Target, an XRE-family helix-turn-helix transcriptional regulator from Nitrobacteraceae: MIQRADVIFLEELGQRVMAARDIRGMSRKTLAQTSGISERYIALLESGRGNISIVLLRRVSNAMAISMIDLIPSGKPHCRWTDAARSISPQAGKH

Starting nanobody, numbered sequentially along the chain: QVQLQESGGGSVQAGGSLTLSCAASGYTSRIWIMGWFRQAPGKENEGVAAITLKFGITTYADSVKGRFTISRDNAKDTVYLRMNSLKPEDTAIYYCASREPSNDPLAPYKYWGQGTQVTVSS

Predicted structure:
């Protein structure tokens, strides 16, 4: 059973791939040729219906000259320094 | 339908920094990409940097990579261009531009600001 969070993740990943391709002036055909990934698979990825392997995503990111980090949805808006520091802070006297 | 207003231009010595701002108003919900173009006297208009407003994905001209940074503040419908390590060759009128979603990635930018002068003296 597909989790709702996984569907949302893949939809955003696909939108990010499409946005990165668009801002770089690349057609799906150009991205397919440059990445070595079929145009059909790129369309599935962009529509959120393709669960791409990390190696294939790396090829997509390289073809667009973009870091994979910029394509991968970030789910940590609340992973802040203060959340990790709820325990006792280091005491004075540290050098 | 969309108005773009640049600010932050001026004169600076080589090696200096400036930050340009572009505020969008009007029918801003349709904006997909905002970017900066520049035109030096006697030269063609060239793209400098652009950012997708939804995802913050950026692109830069090779001539400015590592020196210029584009960023956005979606709450203010504003993008910024922080320009560091400025060179005399960066002297130009800088234009903010925006475009709506399109099936054609080569579609021209639809809305343009009036431009702001940046002058870098040696």
């Amino acid at each position: 059973m597909i989790q709702r969070a996984d569907v949302i993740f893949l939809e955003e990943l696909g939108q990010r791939v499409m946005a990165a391709r668009d801002i770089r002036g690349m057609s799906r055909k150009t991205l397919a040729q440059t990445s070595g990934i079929s145009e059909r698979y790129i369309a599935l990825l962009e529509s959120g219906r393709g669960n791409i392997s990390i190696v294939l995503l790396r090829r997509v990111s390289n073809a667009m000259a973009i870091s994979m980090i910029d394509l991968i949805p970030s789910g940590k808006p609340h992973c802040r320094w203060t959340d990790a520091a709820r325990s006792i802070s280091p005491q004075a006297g540290k050098h | 339908q969309v108005q773009l207003q640049e600010s932050g231009g001026g004169s600076v010595q080589a090696g200096g920094s400036l930050t340009l701002s572009c505020a969008a108003s009007g029918y801003t919900s349709r904006i997909w990409i905002m970017g900066w173009f520049r035109q030096a006297p006697g030269k063609e208009n060239e793209g400098v940097a652009a950012i997708t407003l939804k995802f913050g994905i950026t692109t830069y001209a090779d001539s400015v990579k590592g020196r210029f940074t584009i960023s956005r503040d979606n709450a203010k419908d504003t993008v910024y261009l922080r320009m560091n390590s400025l060179k005399p060759e960066d002297t130009a009128i800088y234009y903010c531009a925006s475009r709506e979603p399109s099936n054609d990635p080569l579609a021209p930018y639809k809305y343009w600001g009036q431009g702001t002068q940046v002058t870098v003296s040696s």

All structures and outcomes here are model predictions, and experiments could show something different.

## Trial 1: K54Y+I57V+R99M

The starting design is the first reference. In it, binder Lys54 hydrogen-bonds to target Gln15, binder Ile57 rests against target Arg16 and Ala20, and binder Arg99 forms a salt bridge with target Asp22. K54Y+I57V+R99M comes out far behind in the prediction, with no reliable placement on the target. Losing the salt bridge is a plausible cause, though the swaps cannot be separated.

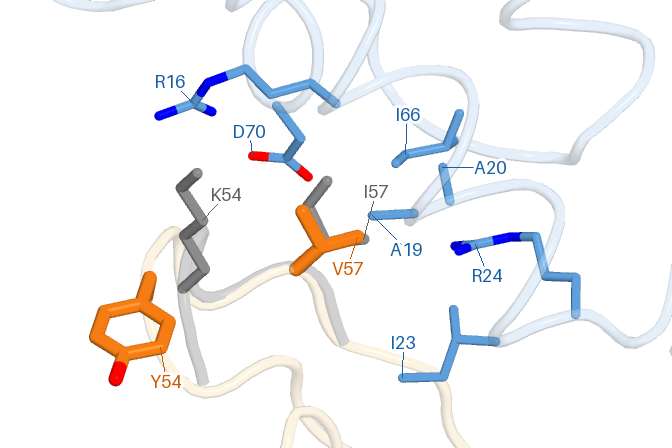
I57V and K54Y overlaid on the reference pose near target Arg16 and Ala20, with old side chains gray, new ones orange and target residues blue. The close-ups each come from a single predicted structure, whose polar contacts are dashed; a bond that most other predictions lack is treated as absent in the text.

## Trial 2: F55H

Binder Phe55, in CDR2, lies along a target helix, against Glu12, Gln15, Arg16 and Ala19. F55H alone puts the design far behind in the prediction and leaves its pose uncertain. The phenyl ring probably covers the nonpolar parts of those side chains in a way that smaller, more polar histidine cannot.

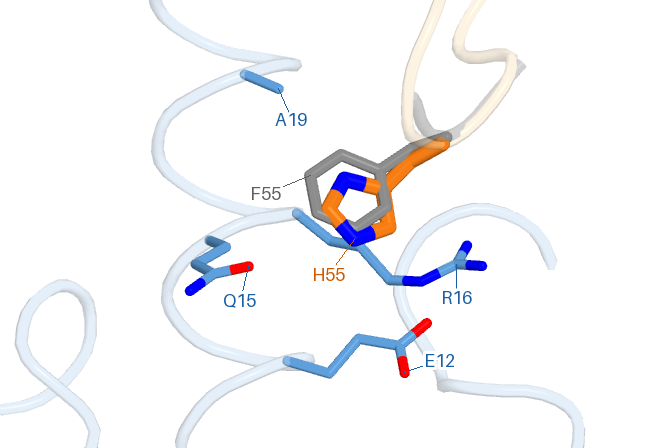
F55H overlaid on the reference pose beside target Glu12, Gln15, Arg16 and Ala19.

## Trial 3: T52F+I57Q+P105S

Binder Thr52 touches target Ala19 and Ile23, binder Ile57 meets target Arg16 and Ala20, and binder Pro105 covers target Asp22, Gly25 and Met26. With T52F+I57Q+P105S, the design falls far behind in the prediction. No dependable pose emerges, so crowding by the large ring at position 52 is only a guess.

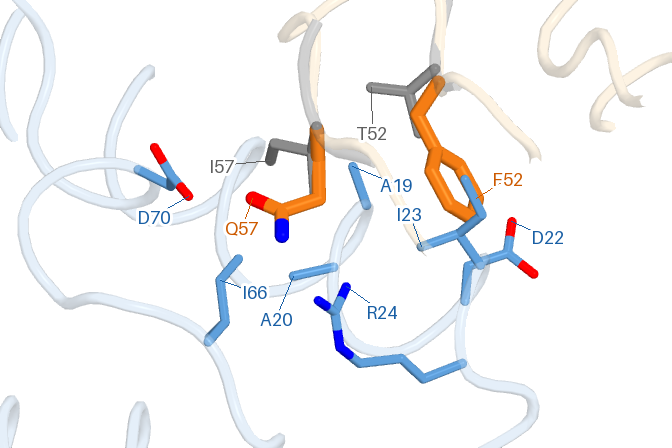
I57Q and T52F overlaid on the reference pose near target Ala19, Ala20 and Ile23.

## Trial 4: I33L+F55Y+I57S

I33L+F55Y+I57S replaces binder Ile33, which contacts target Ile23, along with binder Phe55 and Ile57, which line the target helix from Glu12 to Ala20. The variant comes out far behind in the prediction and cannot be placed with confidence. Adding hydroxyls and shortening residue 57 may spoil a largely nonpolar contact surface.

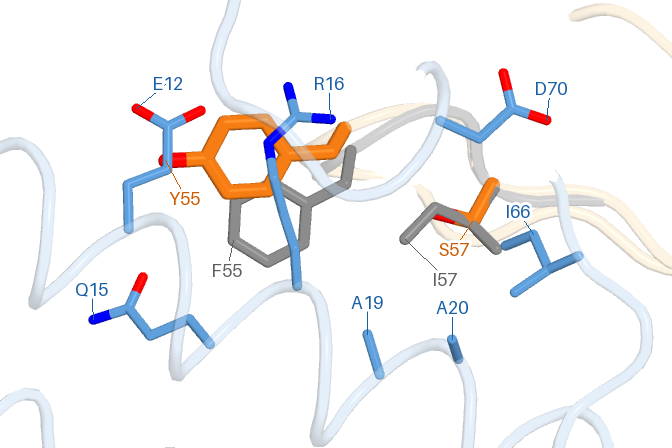
F55Y and I57S overlaid on the reference pose near target Glu12, Arg16 and Ala20.

## Trial 5: P101L

Binder Pro101, in CDR3, has no consistent contact with the target. P101L comes out ahead in the prediction and becomes the reference. The new leucine reaches target Met18, so added hydrophobic contact is the likely benefit, although removing proline may also let the loop settle differently.

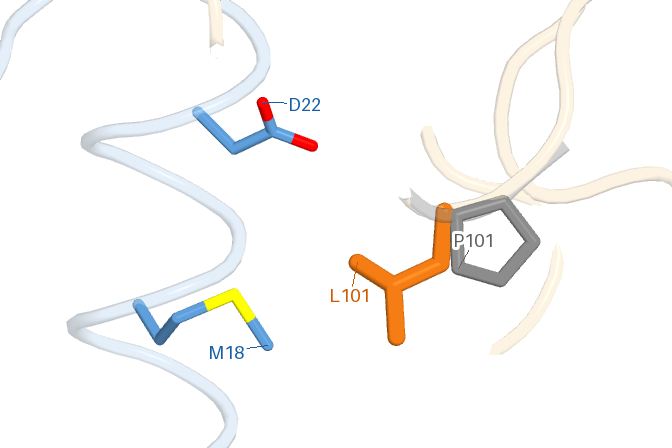
P101L beside target Met18 and Asp22.

## Trial 6: I31N+N103S+L106G

Binder Ile31 and Asn103 make no lasting target contact, while binder Leu106 leans on target Gly25. The prediction puts I31N+N103S+L106G ahead, and all three swaps carry forward.

Binder Ser103 now sits against target Met18, and its backbone hydrogen-bonds to target Arg21. Target Asp22 gains hydrogen bonds from binder Arg99 and the Ser102 backbone, and binder Leu101 meets target Ala19. Meanwhile, binder Trp32 lets go of target Met18, Ala19 and Asp22. Smaller residues may allow the CDR3 main chain to approach the target, but no single swap can be credited.

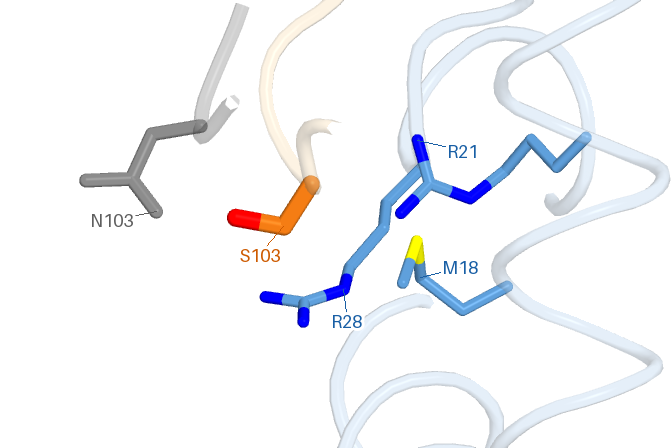
N103S near target Met18, Arg21 and Arg28, with the old binder overlaid on the new pose.

## Trial 7: I57V+L101T+D104P

Binder Ile57 contacts target Arg16, Ala20 and Ile66, binder Leu101 contacts target Ala19, and binder Asp104 grazes target Asp22. I57V+L101T+D104P lands far behind in the prediction. The nanobody adopts a different pose, with its Val57 against target Glu12 and Arg16, its Thr101 against target Gln15, and its Pro104 just reaching target Arg28. Reduced hydrophobic reach and a stiffer loop could each contribute.

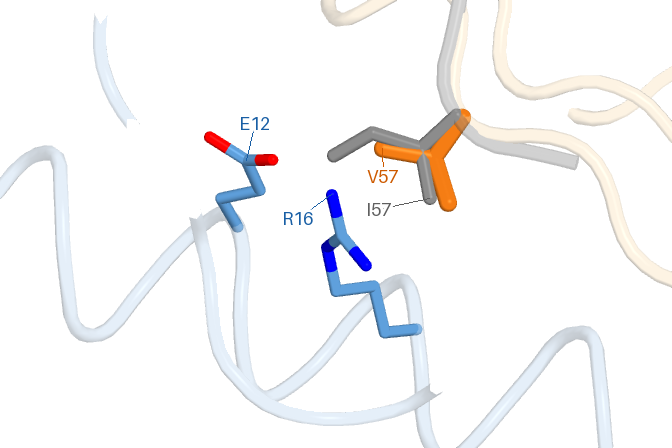
I57V near target Glu12 and Arg16, with the old binder overlaid on the new pose.

## Trial 8: S29D+D104S+P105G

Binder Ser29 has no stable target contact, binder Asp104 grazes target Asp22, and binder Pro105 rests on the target loop at Gly25, Met26 and Ser27. S29D+D104S+P105G moves ahead in the prediction and takes over as the reference.

The new Ser104 and Gly105 only brush the target, but the backbone of binder Gly106 now hydrogen-bonds with target Asp22, including its main chain. Binder Phe55 loses touch with target Glu12. Greater flexibility probably lets CDR3 fit around target Asp22, and removing a nearby negative charge may help.

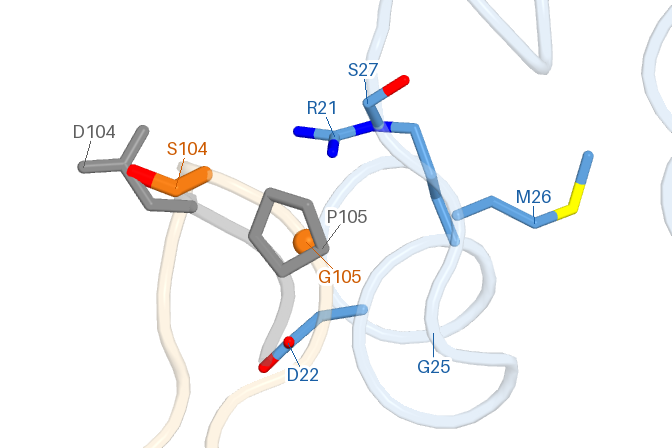
P105G and D104S beside target Arg21, Asp22, Gly25, Met26 and Ser27.

## Trial 9: I57Y+S103L+G105L

Binder Ile57 touches target Arg16 and Ala20, binder Ser103 engages target Met18 and Arg21, and binder Gly105 skims the target around Asp22 and Gly25. Enlarging them through I57Y+S103L+G105L leaves the design behind in the prediction.

Binder Tyr57 hydrogen-bonds to target Arg16 and the Asp70 backbone, and binder Leu105 lies on the target loop. However, the pose shifts, and hydrogen bonds are lost at binder positions 58, 99, 103 and 106. The added contacts apparently do not make up for the disturbed backbone fit.

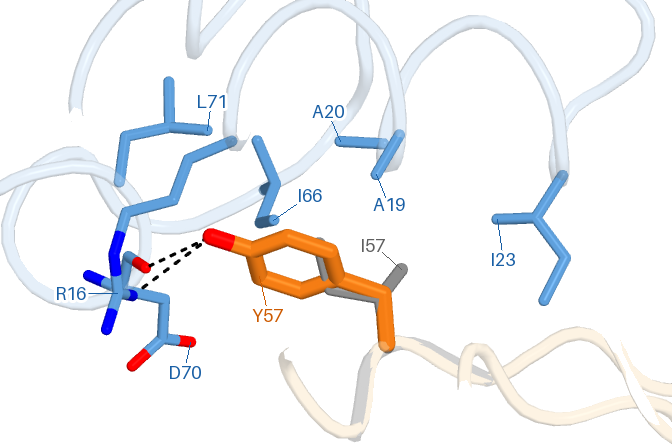
I57Y near target Arg16, Ile66 and Asp70, with the old binder overlaid on the new pose.

## Trial 10: W32R+T59D+E100R

Binder Trp32 no longer contacts the target consistently, binder Thr59 lies against target Ile23 and Arg24, and binder Glu100 grazes target Asp22. W32R+T59D+E100R comes out ahead in the prediction, making it the new reference.

The swapped positions keep the same partners, and binder Phe55 regains target Glu12, so contacts explain little. Charge may matter, since binder Asp59 sits by positive target Arg24 and binder Arg100 by negative target Asp22, but neither swap is isolated.

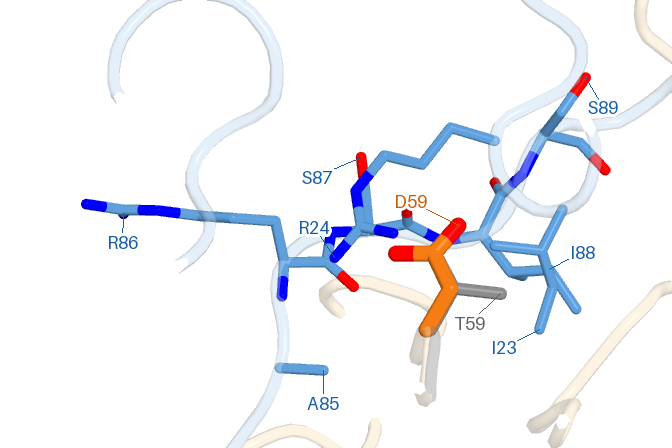
T59D near target Ile23, Arg24 and Arg86, with the old binder overlaid on the new pose.

## Trial 11: S102G+G105R+Y109R

The backbone of binder Ser102 hydrogen-bonds to target Asp22, while binder Gly105 touches the target lightly and binder Tyr109 makes no regular contact. In the prediction, S102G+G105R+Y109R comes out behind.

Binder Gly102 keeps the bond, but neither arginine finds a steady partner. The shifted pose breaks the bonds from binder Ser103 to target Arg21 and from binder Gly106 to target Asp22. A long side chain at 105 may not fit this turn.

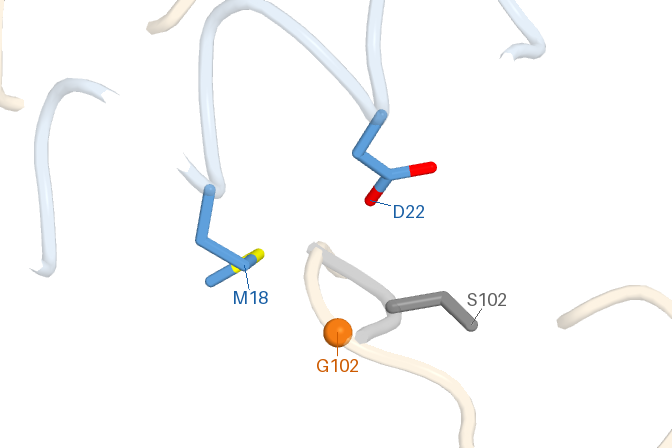
S102G beside target Met18 and Asp22.

## Trial 12: F55S+D59T+S102M

Binder Phe55 spans target Glu12 to Ala19, binder Asp59 contacts target Ile23 and Arg24, and binder Ser102 bonds to target Asp22. F55S+D59T+S102M drops far behind in the prediction.

Positions 59 and 102 keep their contacts, but binder Ser55 reaches only target Arg16. The pose shifts, and binder Gly106 loses its bonds to target Asp22. Given the result for F55H, removing the phenyl ring is the leading suspect.

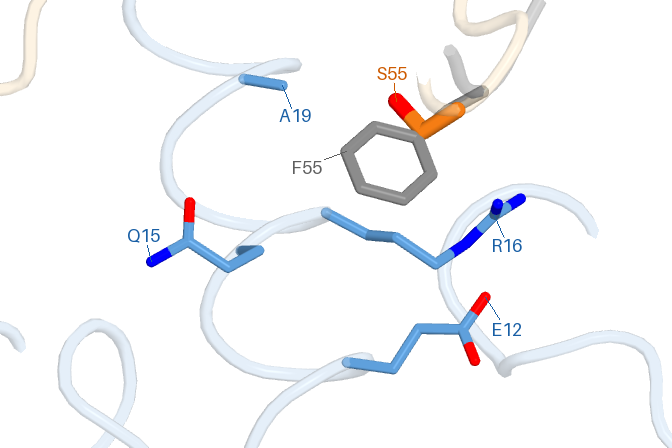
F55S beside target Glu12, Gln15, Arg16 and Ala19.

## Trial 13: D59L+R100S+S103F

Binder Asp59 sits on target Ile23 and Arg24, and binder Arg100 brushes target Asp22. Binder Ser103 touches target Met18 and bonds through its backbone to target Arg21 and Arg28. The prediction places D59L+R100S+S103F far behind.

In a shifted pose, binder Leu59 meets target Ala20, binder Ser100 has no steady partner, and binder Phe103 retains only target Met18. Bulk at 103 and the loss of complementary charges are both plausible causes.

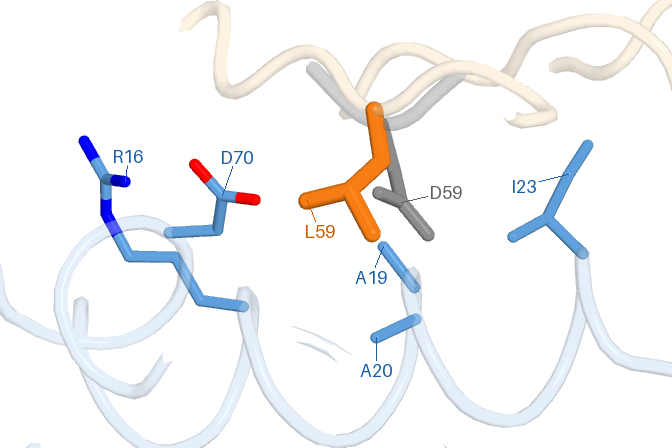
D59L near target Ala20 and Ile23, with the old binder overlaid on the new pose.

## Trial 14: S102G+G105V+P108M

Binder Ser102 bonds to target Asp22, binder Gly105 skims the surface nearby, and binder Pro108 has no persistent contact. With S102G+G105V+P108M, the design comes out behind in the prediction.

Neither the valine nor the methionine engages the target steadily. Binder Leu101 meets target Asp22 as the pose shifts, and the same hydrogen bonds disappear as in trial 11. Both trials pair S102G with a larger residue 105, so either could be responsible.

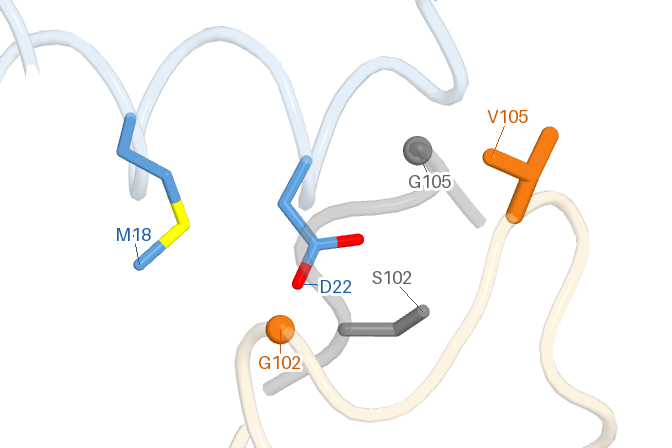
G105V and S102G near target Met18 and Asp22, with the old binder overlaid on the new pose.

## Trial 15: D59Y+S103A+G105A

D59Y+S103A+G105A alters binder Asp59 beside target Ile23 and Arg24, binder Ser103 beside target Met18, Arg21 and Arg28, and binder Gly105 at the edge of the target loop. It ends up far behind in the prediction, without a trustworthy pose. The CDR3 turn may be sensitive even to small changes, but there are no reliable contacts to confirm this.

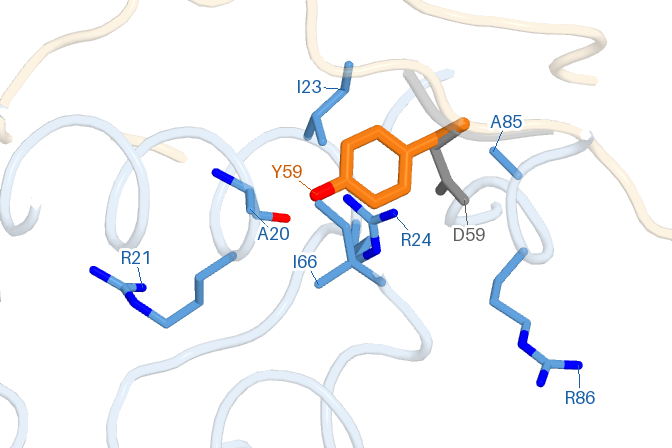
D59Y overlaid on the reference pose near target Ile23, Arg24 and Arg86.

## Trial 16: D59W

D59W puts a large aromatic ring where binder Asp59 contacts target Ile23 and Arg24. It comes out about level in the prediction, and the reference stays. The tryptophan touches the same residues, suggesting that this position tolerates bulk and does not require negative charge. That points toward the accompanying swaps as the likelier problems in trials 13 and 15.

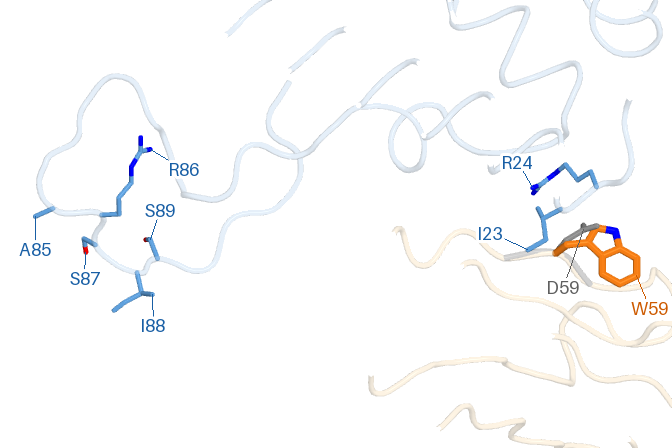
D59W beside target Ile23, Arg24 and Arg86.

## Trial 17: R100N+L101N+G106R

Binder Arg100 grazes target Asp22, binder Leu101 contacts target Ala19, and the binder's Gly106 backbone bonds to target Asp22. R100N+L101N+G106R falls behind in the prediction.

The pose shifts, bringing binder Thr52 onto target Ala19. Positions 100 and 106 disengage, and binder Asn101 only brushes target Asp22. Losing both the leucine's nonpolar contact and the glycine's hydrogen bonds probably accounts for the decline.

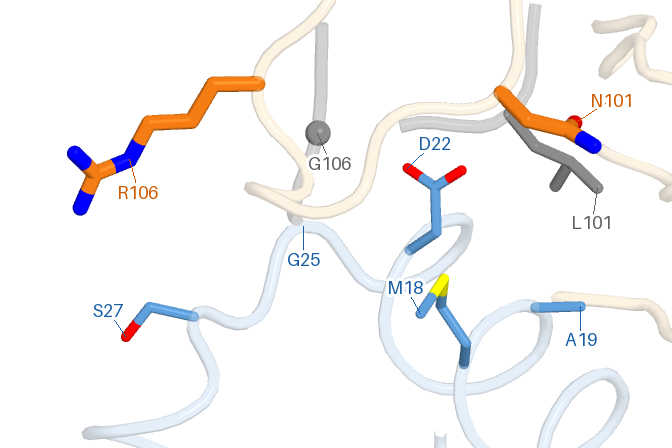
L101N and G106R near target Met18, Ala19, Asp22 and Gly25.

## Trial 18: I51A+S103G+S104D

Binder Ile51 just reaches target Ile23, binder Ser103 engages target Met18, Arg21 and Arg28, and binder Ser104 brushes target Arg21, Met26 and Ser27. The prediction has I51A+S103G+S104D coming out behind.

A shifted pose brings binder Ala51 and Arg72 against target Trp81. Target Asp22 now bonds to the backbone of binder residues 103 to 105, but loses binder Gly106 and Ile33. It also lies close to the new Asp104, so repulsion between like charges may offset the new bonds.

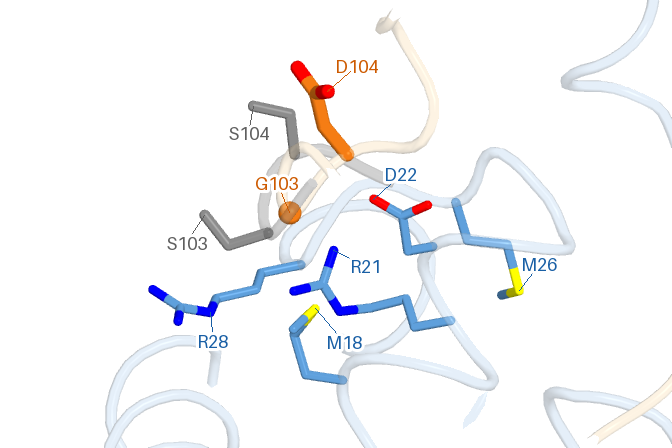
S103G and S104D near target Met18, Arg21, Asp22 and Arg28.

## The best design

The design from trial 10 is the best overall and comes out far ahead of the start in the prediction, with a confidently modelled interface. It carries S29D+I31N+W32R+T59D+E100R+P101L+N103S+D104S+P105G+L106G.

Its sequence: QVQLQESGGGSVQAGGSLTLSCAASGYTDRNRIMGWFRQAPGKENEGVAAITLKFGITDYADSVKGRFTISRDNAKDTVYLRMNSLKPEDTAIYYCASRRLSSSGGAPYKYWGQGTQVTVSS

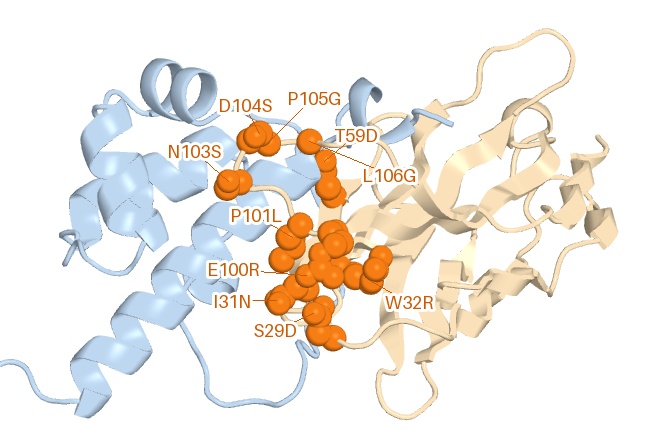
The whole final complex, with the target pale blue, the binder pale orange and side chains that differ from the start as orange spheres.

## What this target wants from a binder

The predictions favor a largely nonpolar surface along the target helix from Glu12 to Arg24. Binder Phe55 is the clearest requirement, since even histidine there falls far behind. Binder Ile57 covers target Arg16 and Ala20, and every replacement comes out behind, though always alongside other swaps. Binder Ile33, Ala50 and Thr52 surround target Ile23, while the binder's Thr58 backbone bonds to target Arg24. Leucine at binder position 101 helps on its own, and position 59 accepts aspartate or tryptophan.

They also favor a CDR3 that presents its backbone to target Arg21, Asp22 and Arg28. Target Asp22 is central, taking a salt bridge from binder Arg99 and hydrogen bonds from the binder's Ser102 and Gly106 backbones. Small residues appear to suit this turn, with serines at 102 to 104 and glycines at 105 and 106, although that evidence comes from combined swaps.

The changes to avoid, on these predictions, are polar replacements at binder positions 55 and 101, larger side chains at 103, 105 or 106, and probably negative charge beside target Asp22. Extra side-chain contacts seem not to pay when they displace the backbone hydrogen bonds.